The target was calpastatin from Lachnospiraceae, possibly a single domain of it.

Target sequence: MEADAMSGLQRFTDAQKMDFDTALAEIRNGRKESHWMWYIFPQLCGLGFSSMSEYYGIKDLKEAEDFLNDPYLGGNLRTISRALLELKTDDPHQVFGSPDDLKLLSCMTLFEAAEGRGGVFTKVIEKYYKGRRDQKTEKMLGRG

Starting minibinder: SIRALLEKLEALYELAEAAGDPEKAFTILNMIEEFVYTVDDDDDDDEDVERLKNILAEAERLFQ

Co-folded model of the target and the binder:
């Protein structure tokens, strides 16, 4: 039986193949300018209200772990998160605008929970948010 | 109600998608998500309803 990529992560892989290079270039230039937030910095399901946030919502901690373990998706998230650490600014609103600055925090909080503290996601939270996590994300994960 | 107003906004998003206008569609999605990510969990906030009515009126003007 041939291996079949039946993972729900294909929705992210398909989108990132189109837009990741653009997203990385925009972040390295210090400002998000196009529409890629939902699948480059995914957030936990239930935080948004739209078909996009439903389609690209991370279902639970297990899917976040699978995302990080995927060489392409996990590698890309770490690469673009490190690019955020290299910027001189520490103001997420300057880089992302509203509400994507809040989406970044939700994303970093989720993937820190999946990986453990001390990595690149922790460092983004410390740099841009003074170490304050997204309370909505933490509450939703603690219920599961 | 907040839910009813958000449903009207999502209907405008779907209309923009069906018309093949991705920039209008993304503008409406951003309006929805900005409200949802910033609204308090307070069930008696008339200010939030009025804010959302203004957002809906702005979104409707994109189709004029």

All structures and effects on binding here were computed rather than measured, with each outcome reflecting how a structure prediction model scored the interface.

The first candidate put serine in place of Glu33 and aspartate in place of Val36 in the starting binder, the initial working design. Glu33 had formed a salt bridge with the target's Lys103 and hydrogen bonds to its Ser50 and Phe49 backbone, while Val36 lay against target Gly48. The candidate ranked far worse and could not be placed reliably on the target. Losing the salt bridge or crowding a charge against Gly48 could each have been responsible.

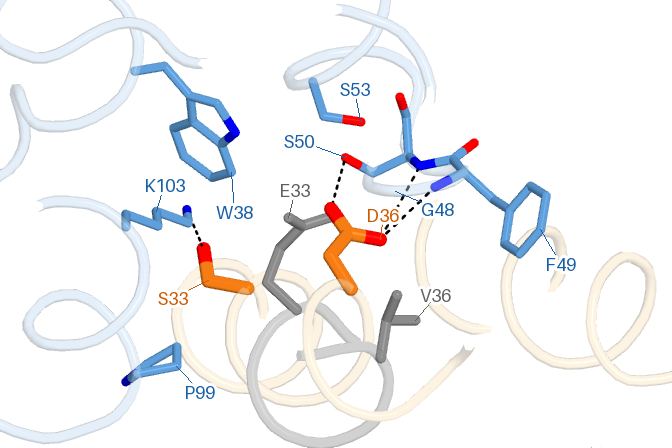
Serine in place of Glu33 and aspartate in place of Val36 near target Gly48, Ser50 and Lys103, with old side chains gray, new ones orange and target residues blue. Here and below, any dashes link polar atoms that lie close in one sampled model; the text follows the consensus of the predictions, so the two can differ.

Next came tyrosine in place of Glu33 alone, changing the partner of the target's Phe49, Ser50 and Lys103. This scored far below the working design, with no dependable binding mode. A bulky, neutral ring probably could not substitute for a carboxylate among these polar groups.

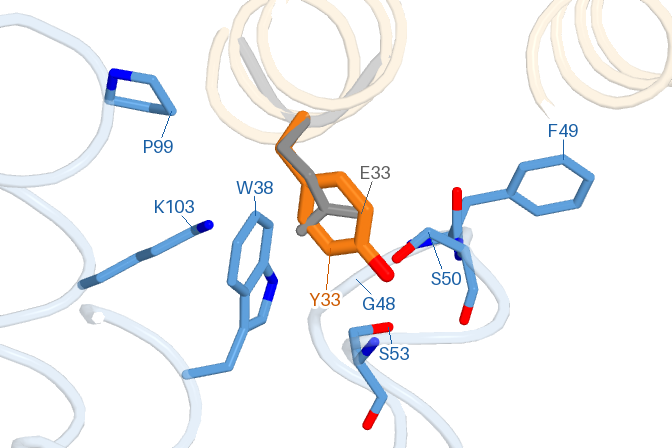
Tyrosine in place of Glu33, overlaid on the earlier pose beside target Phe49, Ser50 and Lys103.

Phenylalanine in place of Leu6 was paired with serine in place of Glu33. Leu6, on the binder's first helix, had rested on target Phe49, whose backbone Glu33 engaged. The pair underperformed badly in silico, and its position on the target was uncertain. Serine again removed the charge facing the target's Lys103, a plausible cause, although neither substitution was tested alone.

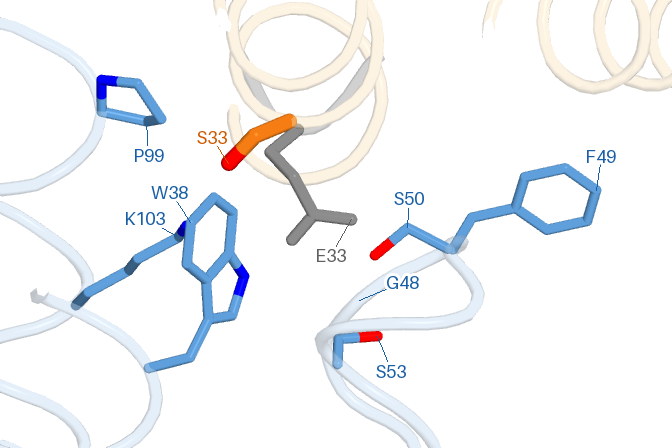
Serine in place of Glu33, overlaid on the earlier pose near target Ser50 and Lys103.

Another candidate carried valine in place of Phe26 and leucine in place of Glu33, both on the second helix. Phe26 had packed against the target's His35 and Trp38, and Glu33 against its Lys103. By the score this was greatly inferior, and no convincing complex emerged. Leucine's side chain cannot form hydrogen bonds and valine covers less surface than a ring, so either may have hurt.

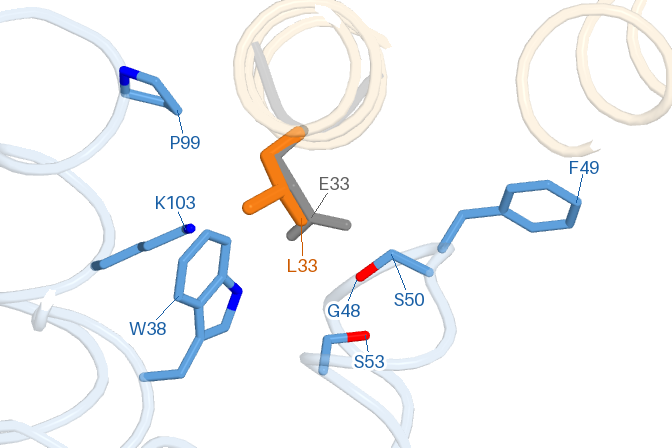
Leucine in place of Glu33, overlaid on the earlier pose among target Trp38, Ser50 and Lys103.

Valine in place of Asn30 was then combined with tyrosine in place of Glu33. Asn30 had only grazed the target's Ser98 and Pro99, near the salt bridge made by Glu33. The combination ranked far worse and lacked a trustworthy placement. Tyr33 had done the same alone, so this showed little about valine beyond its failure to compensate.

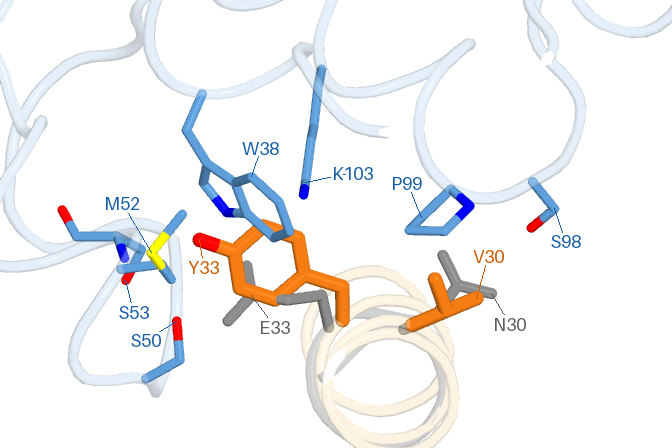
Valine in place of Asn30 and tyrosine in place of Glu33, overlaid on the earlier pose near target Ser50, Ser98, Pro99 and Lys103.

The following candidate had tyrosine in place of Phe26, which lay on the target's His35 and Trp38, and glycine in place of Val36, which touched its Gly48. It outperformed the starting binder in silico by a wide margin and became the working design. Tyr26 kept the ring packing and added a hydrogen bond to target Lys32, while the Gly36 backbone bonded to target Lys136. The binder's Glu33 gained hydrogen bonds to target Trp38 and the Ser50 backbone, and its Ile32 also reached Ser50. Removing the valine side chain may have let the helix settle closer, but the two substitutions could not be credited separately.

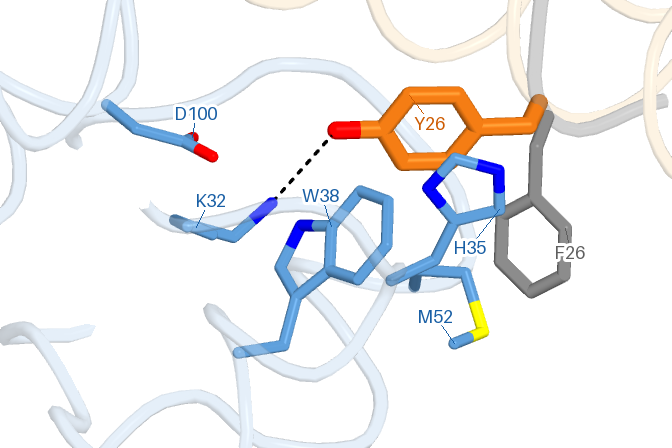
Tyrosine in place of Phe26 beside target Lys32, His35 and Trp38.

Threonine was tried in place of Tyr37, whose ring sat among the target's Leu47, Gly48, Leu102 and Lys103 and which hydrogen-bonded to its Gln43. The score fell far below that of the working design, and the model found no reliable arrangement. Threonine was probably too short to fill this pocket or carry a hydroxyl as far as Gln43.

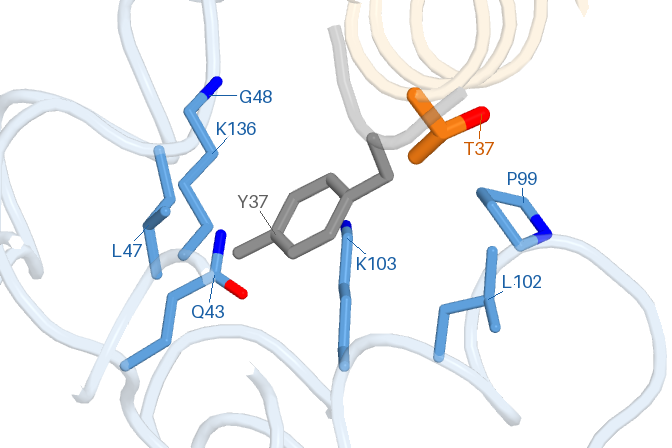
Threonine in place of Tyr37 among target Gln43, Leu47, Leu102 and Lys103.

Tyrosine in place of Glu34 came together with valine in place of Phe35. Glu34 had hydrogen-bonded to target Ser98 and touched Pro99, and Phe35 had packed against target Phe49. This candidate ranked worse. Both new residues kept those packing partners and the binder's Leu29 reached target Ser50, but the Ser98 bond disappeared, as did one from the binder's Glu10 to the target's Ser51 backbone. Those losses, or thinner coverage of Phe49, may have explained the decline.

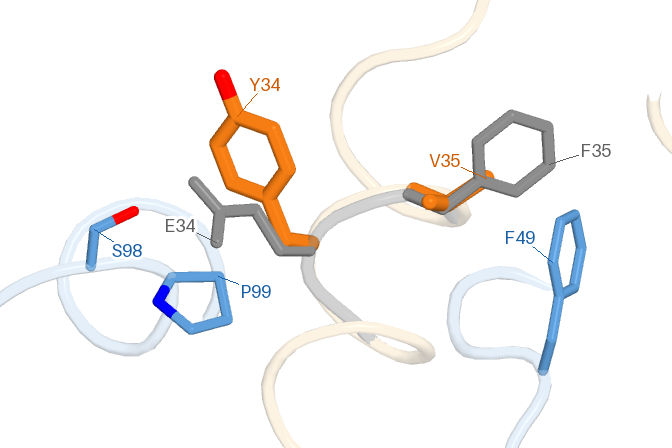
Tyrosine in place of Glu34 and valine in place of Phe35 near target Phe49, Ser98 and Pro99.

A further candidate put leucine in place of Tyr26 and arginine in place of Glu33. Tyr26 had contacted the target's Lys32, His35 and Trp38, while Glu33 now bonded to its Trp38, Phe49, Ser50, Ser53 and Lys103. It was far inferior by the score, with no well-defined complex. Arginine would bring positive charge up against Lys103, a likely conflict, though losing the ring at position 26 may have contributed.

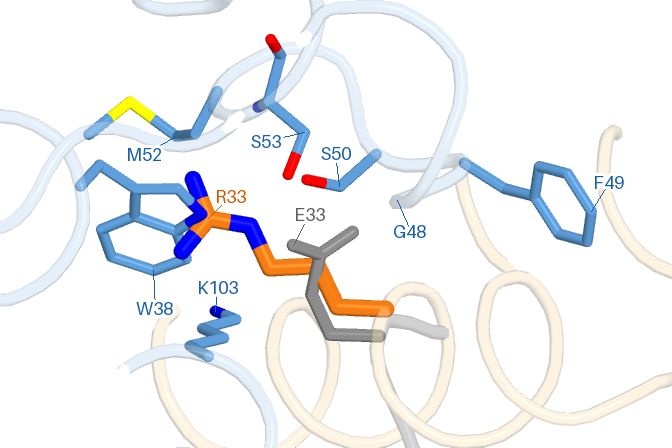
Arginine in place of Glu33, overlaid on the earlier pose near target Trp38, Ser50, Ser53 and Lys103.

Valine in place of Ile32 shortened a side chain that packed on the target's Phe49 and Ser50. The candidate underperformed heavily in silico and could not be positioned with confidence. Isoleucine's extra carbon may have been needed for a snug fit against this target loop, though the contacts alone did not explain so large an effect.

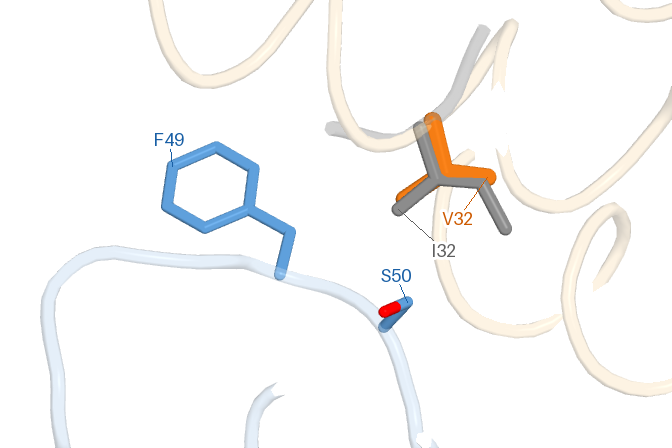
Valine in place of Ile32 against target Phe49 and Ser50.

On the first helix, isoleucine was put in place of Glu10, which had hydrogen-bonded to the backbone of target Ser51. The result ranked far worse, its binding mode unresolved. A hydrocarbon side chain cannot accept that bond, so the helix presumably lost a tether to the target.

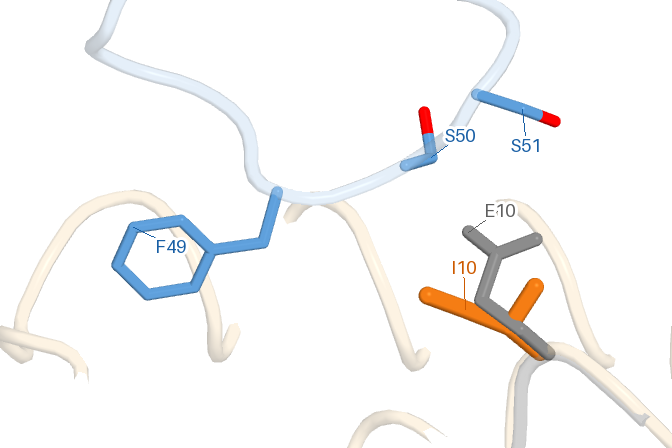
Isoleucine in place of Glu10, overlaid on the earlier pose near target Phe49, Ser50 and Ser51.

Glutamine in place of Tyr26 was tested with asparagine in place of Tyr37. The former ring had covered the target's His35 and Trp38, and the latter had occupied the pocket by its Gln43, Leu47 and Leu102. This candidate scored far below the working design and yielded no credible placement. Amides can hydrogen-bond but offer little nonpolar surface, which suggested that packing mattered at one or both sites.

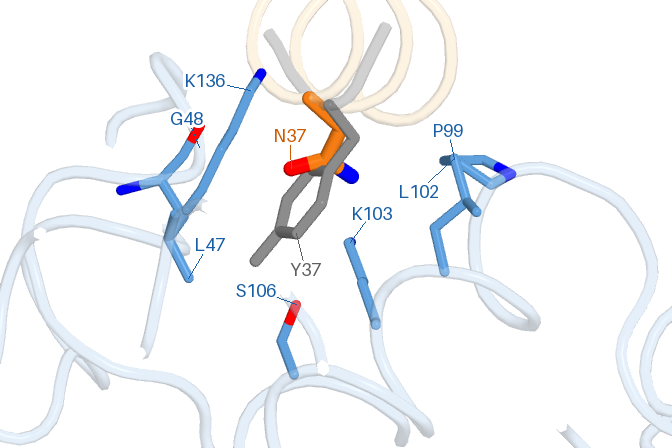
Asparagine in place of Tyr37, overlaid on the earlier pose among target Leu47, Leu102 and Lys103.

Aspartate in place of Glu10 kept the charge but shortened the side chain that reached the target's Ser51 backbone. By the score it was much inferior, and its placement was unreliable. Taken with the isoleucine result, this implied that position 10 needed both a hydrogen-bond acceptor and the length to deliver it.

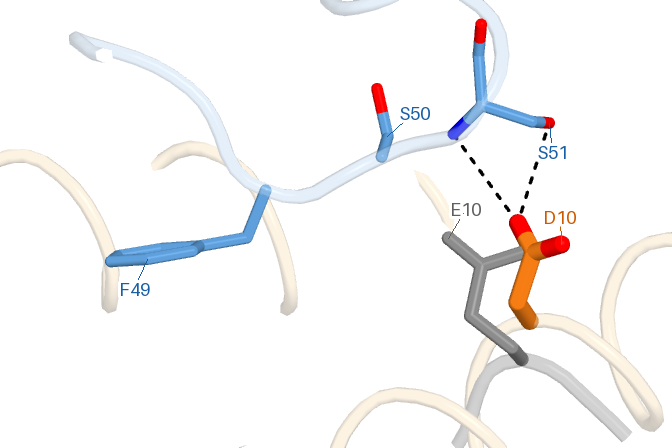
Aspartate in place of Glu10 near target Ser50 and Ser51.

Aspartate in place of Glu33 made the same shortening at the residue bonded to the target's Trp38, Phe49, Ser50, Ser53 and Lys103. It ranked far better and was carried forward as the working design. Asp33 preserved the hydrogen bonds and the salt bridge, and now packed against target Gly48. The binder's Leu29 gained contact with target Ser50, Asn30 with target Pro99, and the Tyr37 backbone with target Lys136, although Glu34 lost its bond to target Ser98. Since every candidate without an acid here had fared much worse, the site seemed to need a carboxylate, and the shorter one probably let the surrounding helix sit closer.

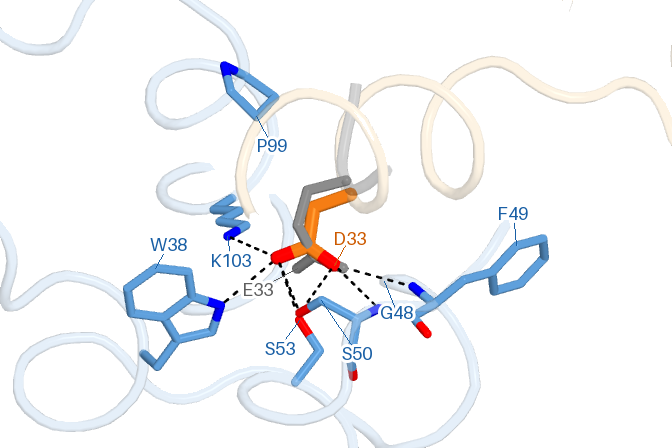
Aspartate in place of Glu33 among target Trp38, Gly48, Phe49, Ser50, Ser53 and Lys103.

Methionine was then put in place of Ile32, the residue lying against the target's Phe49 and Ser50. It underperformed the working design in silico. Met32 touched Ser50 but no longer Phe49. The binder's Tyr37 gained a backbone hydrogen bond with target Leu47, but Glu10 lost hold of target Ser51 and Glu23 stopped packing on target His35. With valine also disfavored, the site appeared to prefer isoleucine's particular combination of length and branching.

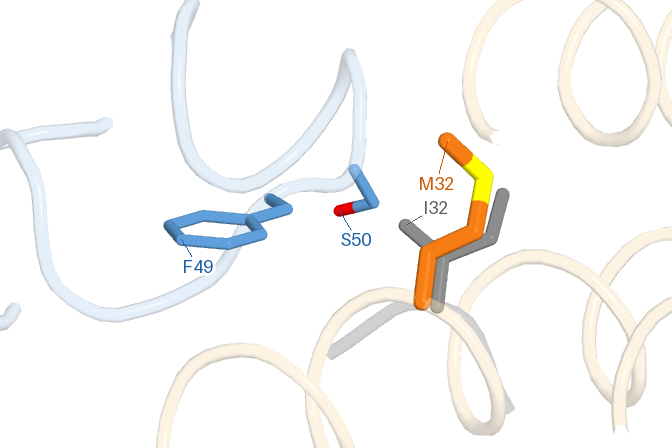
Methionine in place of Ile32 beside target Phe49 and Ser50.

Isoleucine in place of Val39 enlarged a residue in the loop after the second helix, where valine packed on target Phe49 and bonded through its backbone to target Lys136. The candidate scored about level with the working design and was not kept. Ile39 retained the backbone bond but lost the Phe49 contact, suggesting that this side-chain packing contributed little.

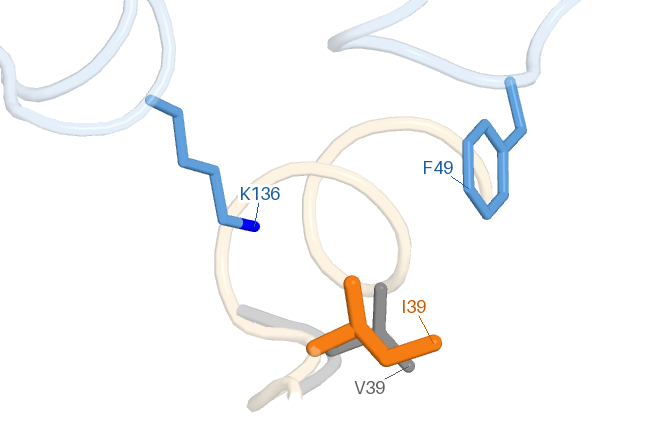
Isoleucine in place of Val39 near target Phe49 and Lys136.

Phenylalanine in place of Leu29 was combined with tyrosine in place of Glu34. Leu29 had nestled against the target's Trp38, Ser50 and Met52, and Glu34 against its Pro99. The pair ranked far worse. Both rings kept the same partners and the binder's Glu10 merely stopped packing on target Ser51, so the contacts did not account for the size of the drop. Crowding at position 29 was possible, but Tyr34 had also appeared in an earlier unfavorable pair.

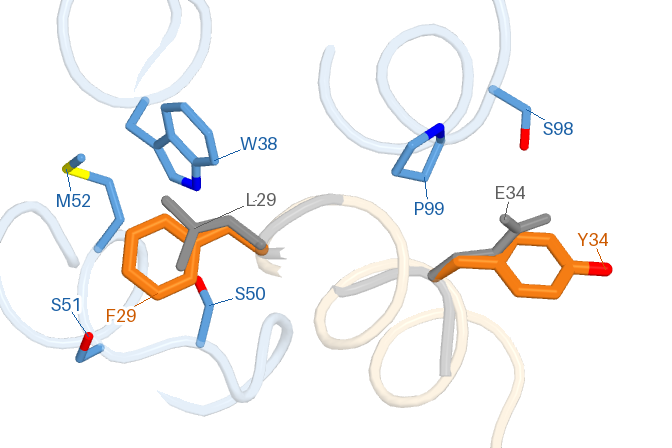
Phenylalanine in place of Leu29 and tyrosine in place of Glu34 near target Trp38, Ser50, Met52 and Pro99.

The best design overall carried tyrosine in place of Phe26, aspartate in place of Glu33 and glycine in place of Val36. It scored far above the starting binder, with a confidently predicted interface.

Final sequence: SIRALLEKLEALYELAEAAGDPEKAYTILNMIDEFGYTVDDDDDDDEDVERLKNILAEAERLFQ

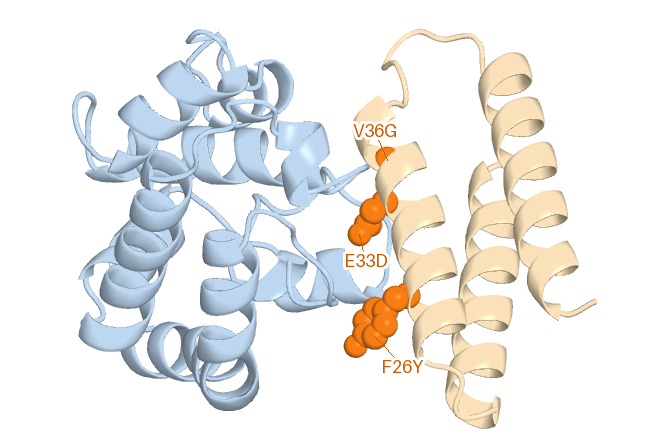
The final complex, with the target pale blue, the binder pale orange and side chains that differ from the start as orange spheres.

For this target, the predictions favored a helix centered on an acid at binder position 33, preferably aspartate, pairing with the target's Lys103 and accepting hydrogen bonds from its Trp38, Phe49 backbone, Ser50 and Ser53. They also favored tyrosine at 37 for the pocket by target Gln43, Leu47 and Leu102, isoleucine at 32 against target Phe49 and Ser50, and glutamate at 10, long enough to reach target Ser51.

Support was less direct for positions changed only in pairs. The preferred binder had a ring at 26 over target His35 and Trp38, glycine at 36 with its backbone bonded to target Lys136, leucine at 29 and phenylalanine at 35. Tyr26 no longer bonded to target Lys32 in the final model, so its ring was the more consistent feature. Position 39 tolerated valine or isoleucine.

The predictions argued against neutral or positive residues at 33, small side chains at 37, valine or methionine at 32, a shorter or nonpolar residue at 10 and, more tentatively, tyrosine at 34. Side-chain length had to suit each site, since the same shortening from glutamate to aspartate greatly improved predicted binding at 33 and greatly weakened it at 10.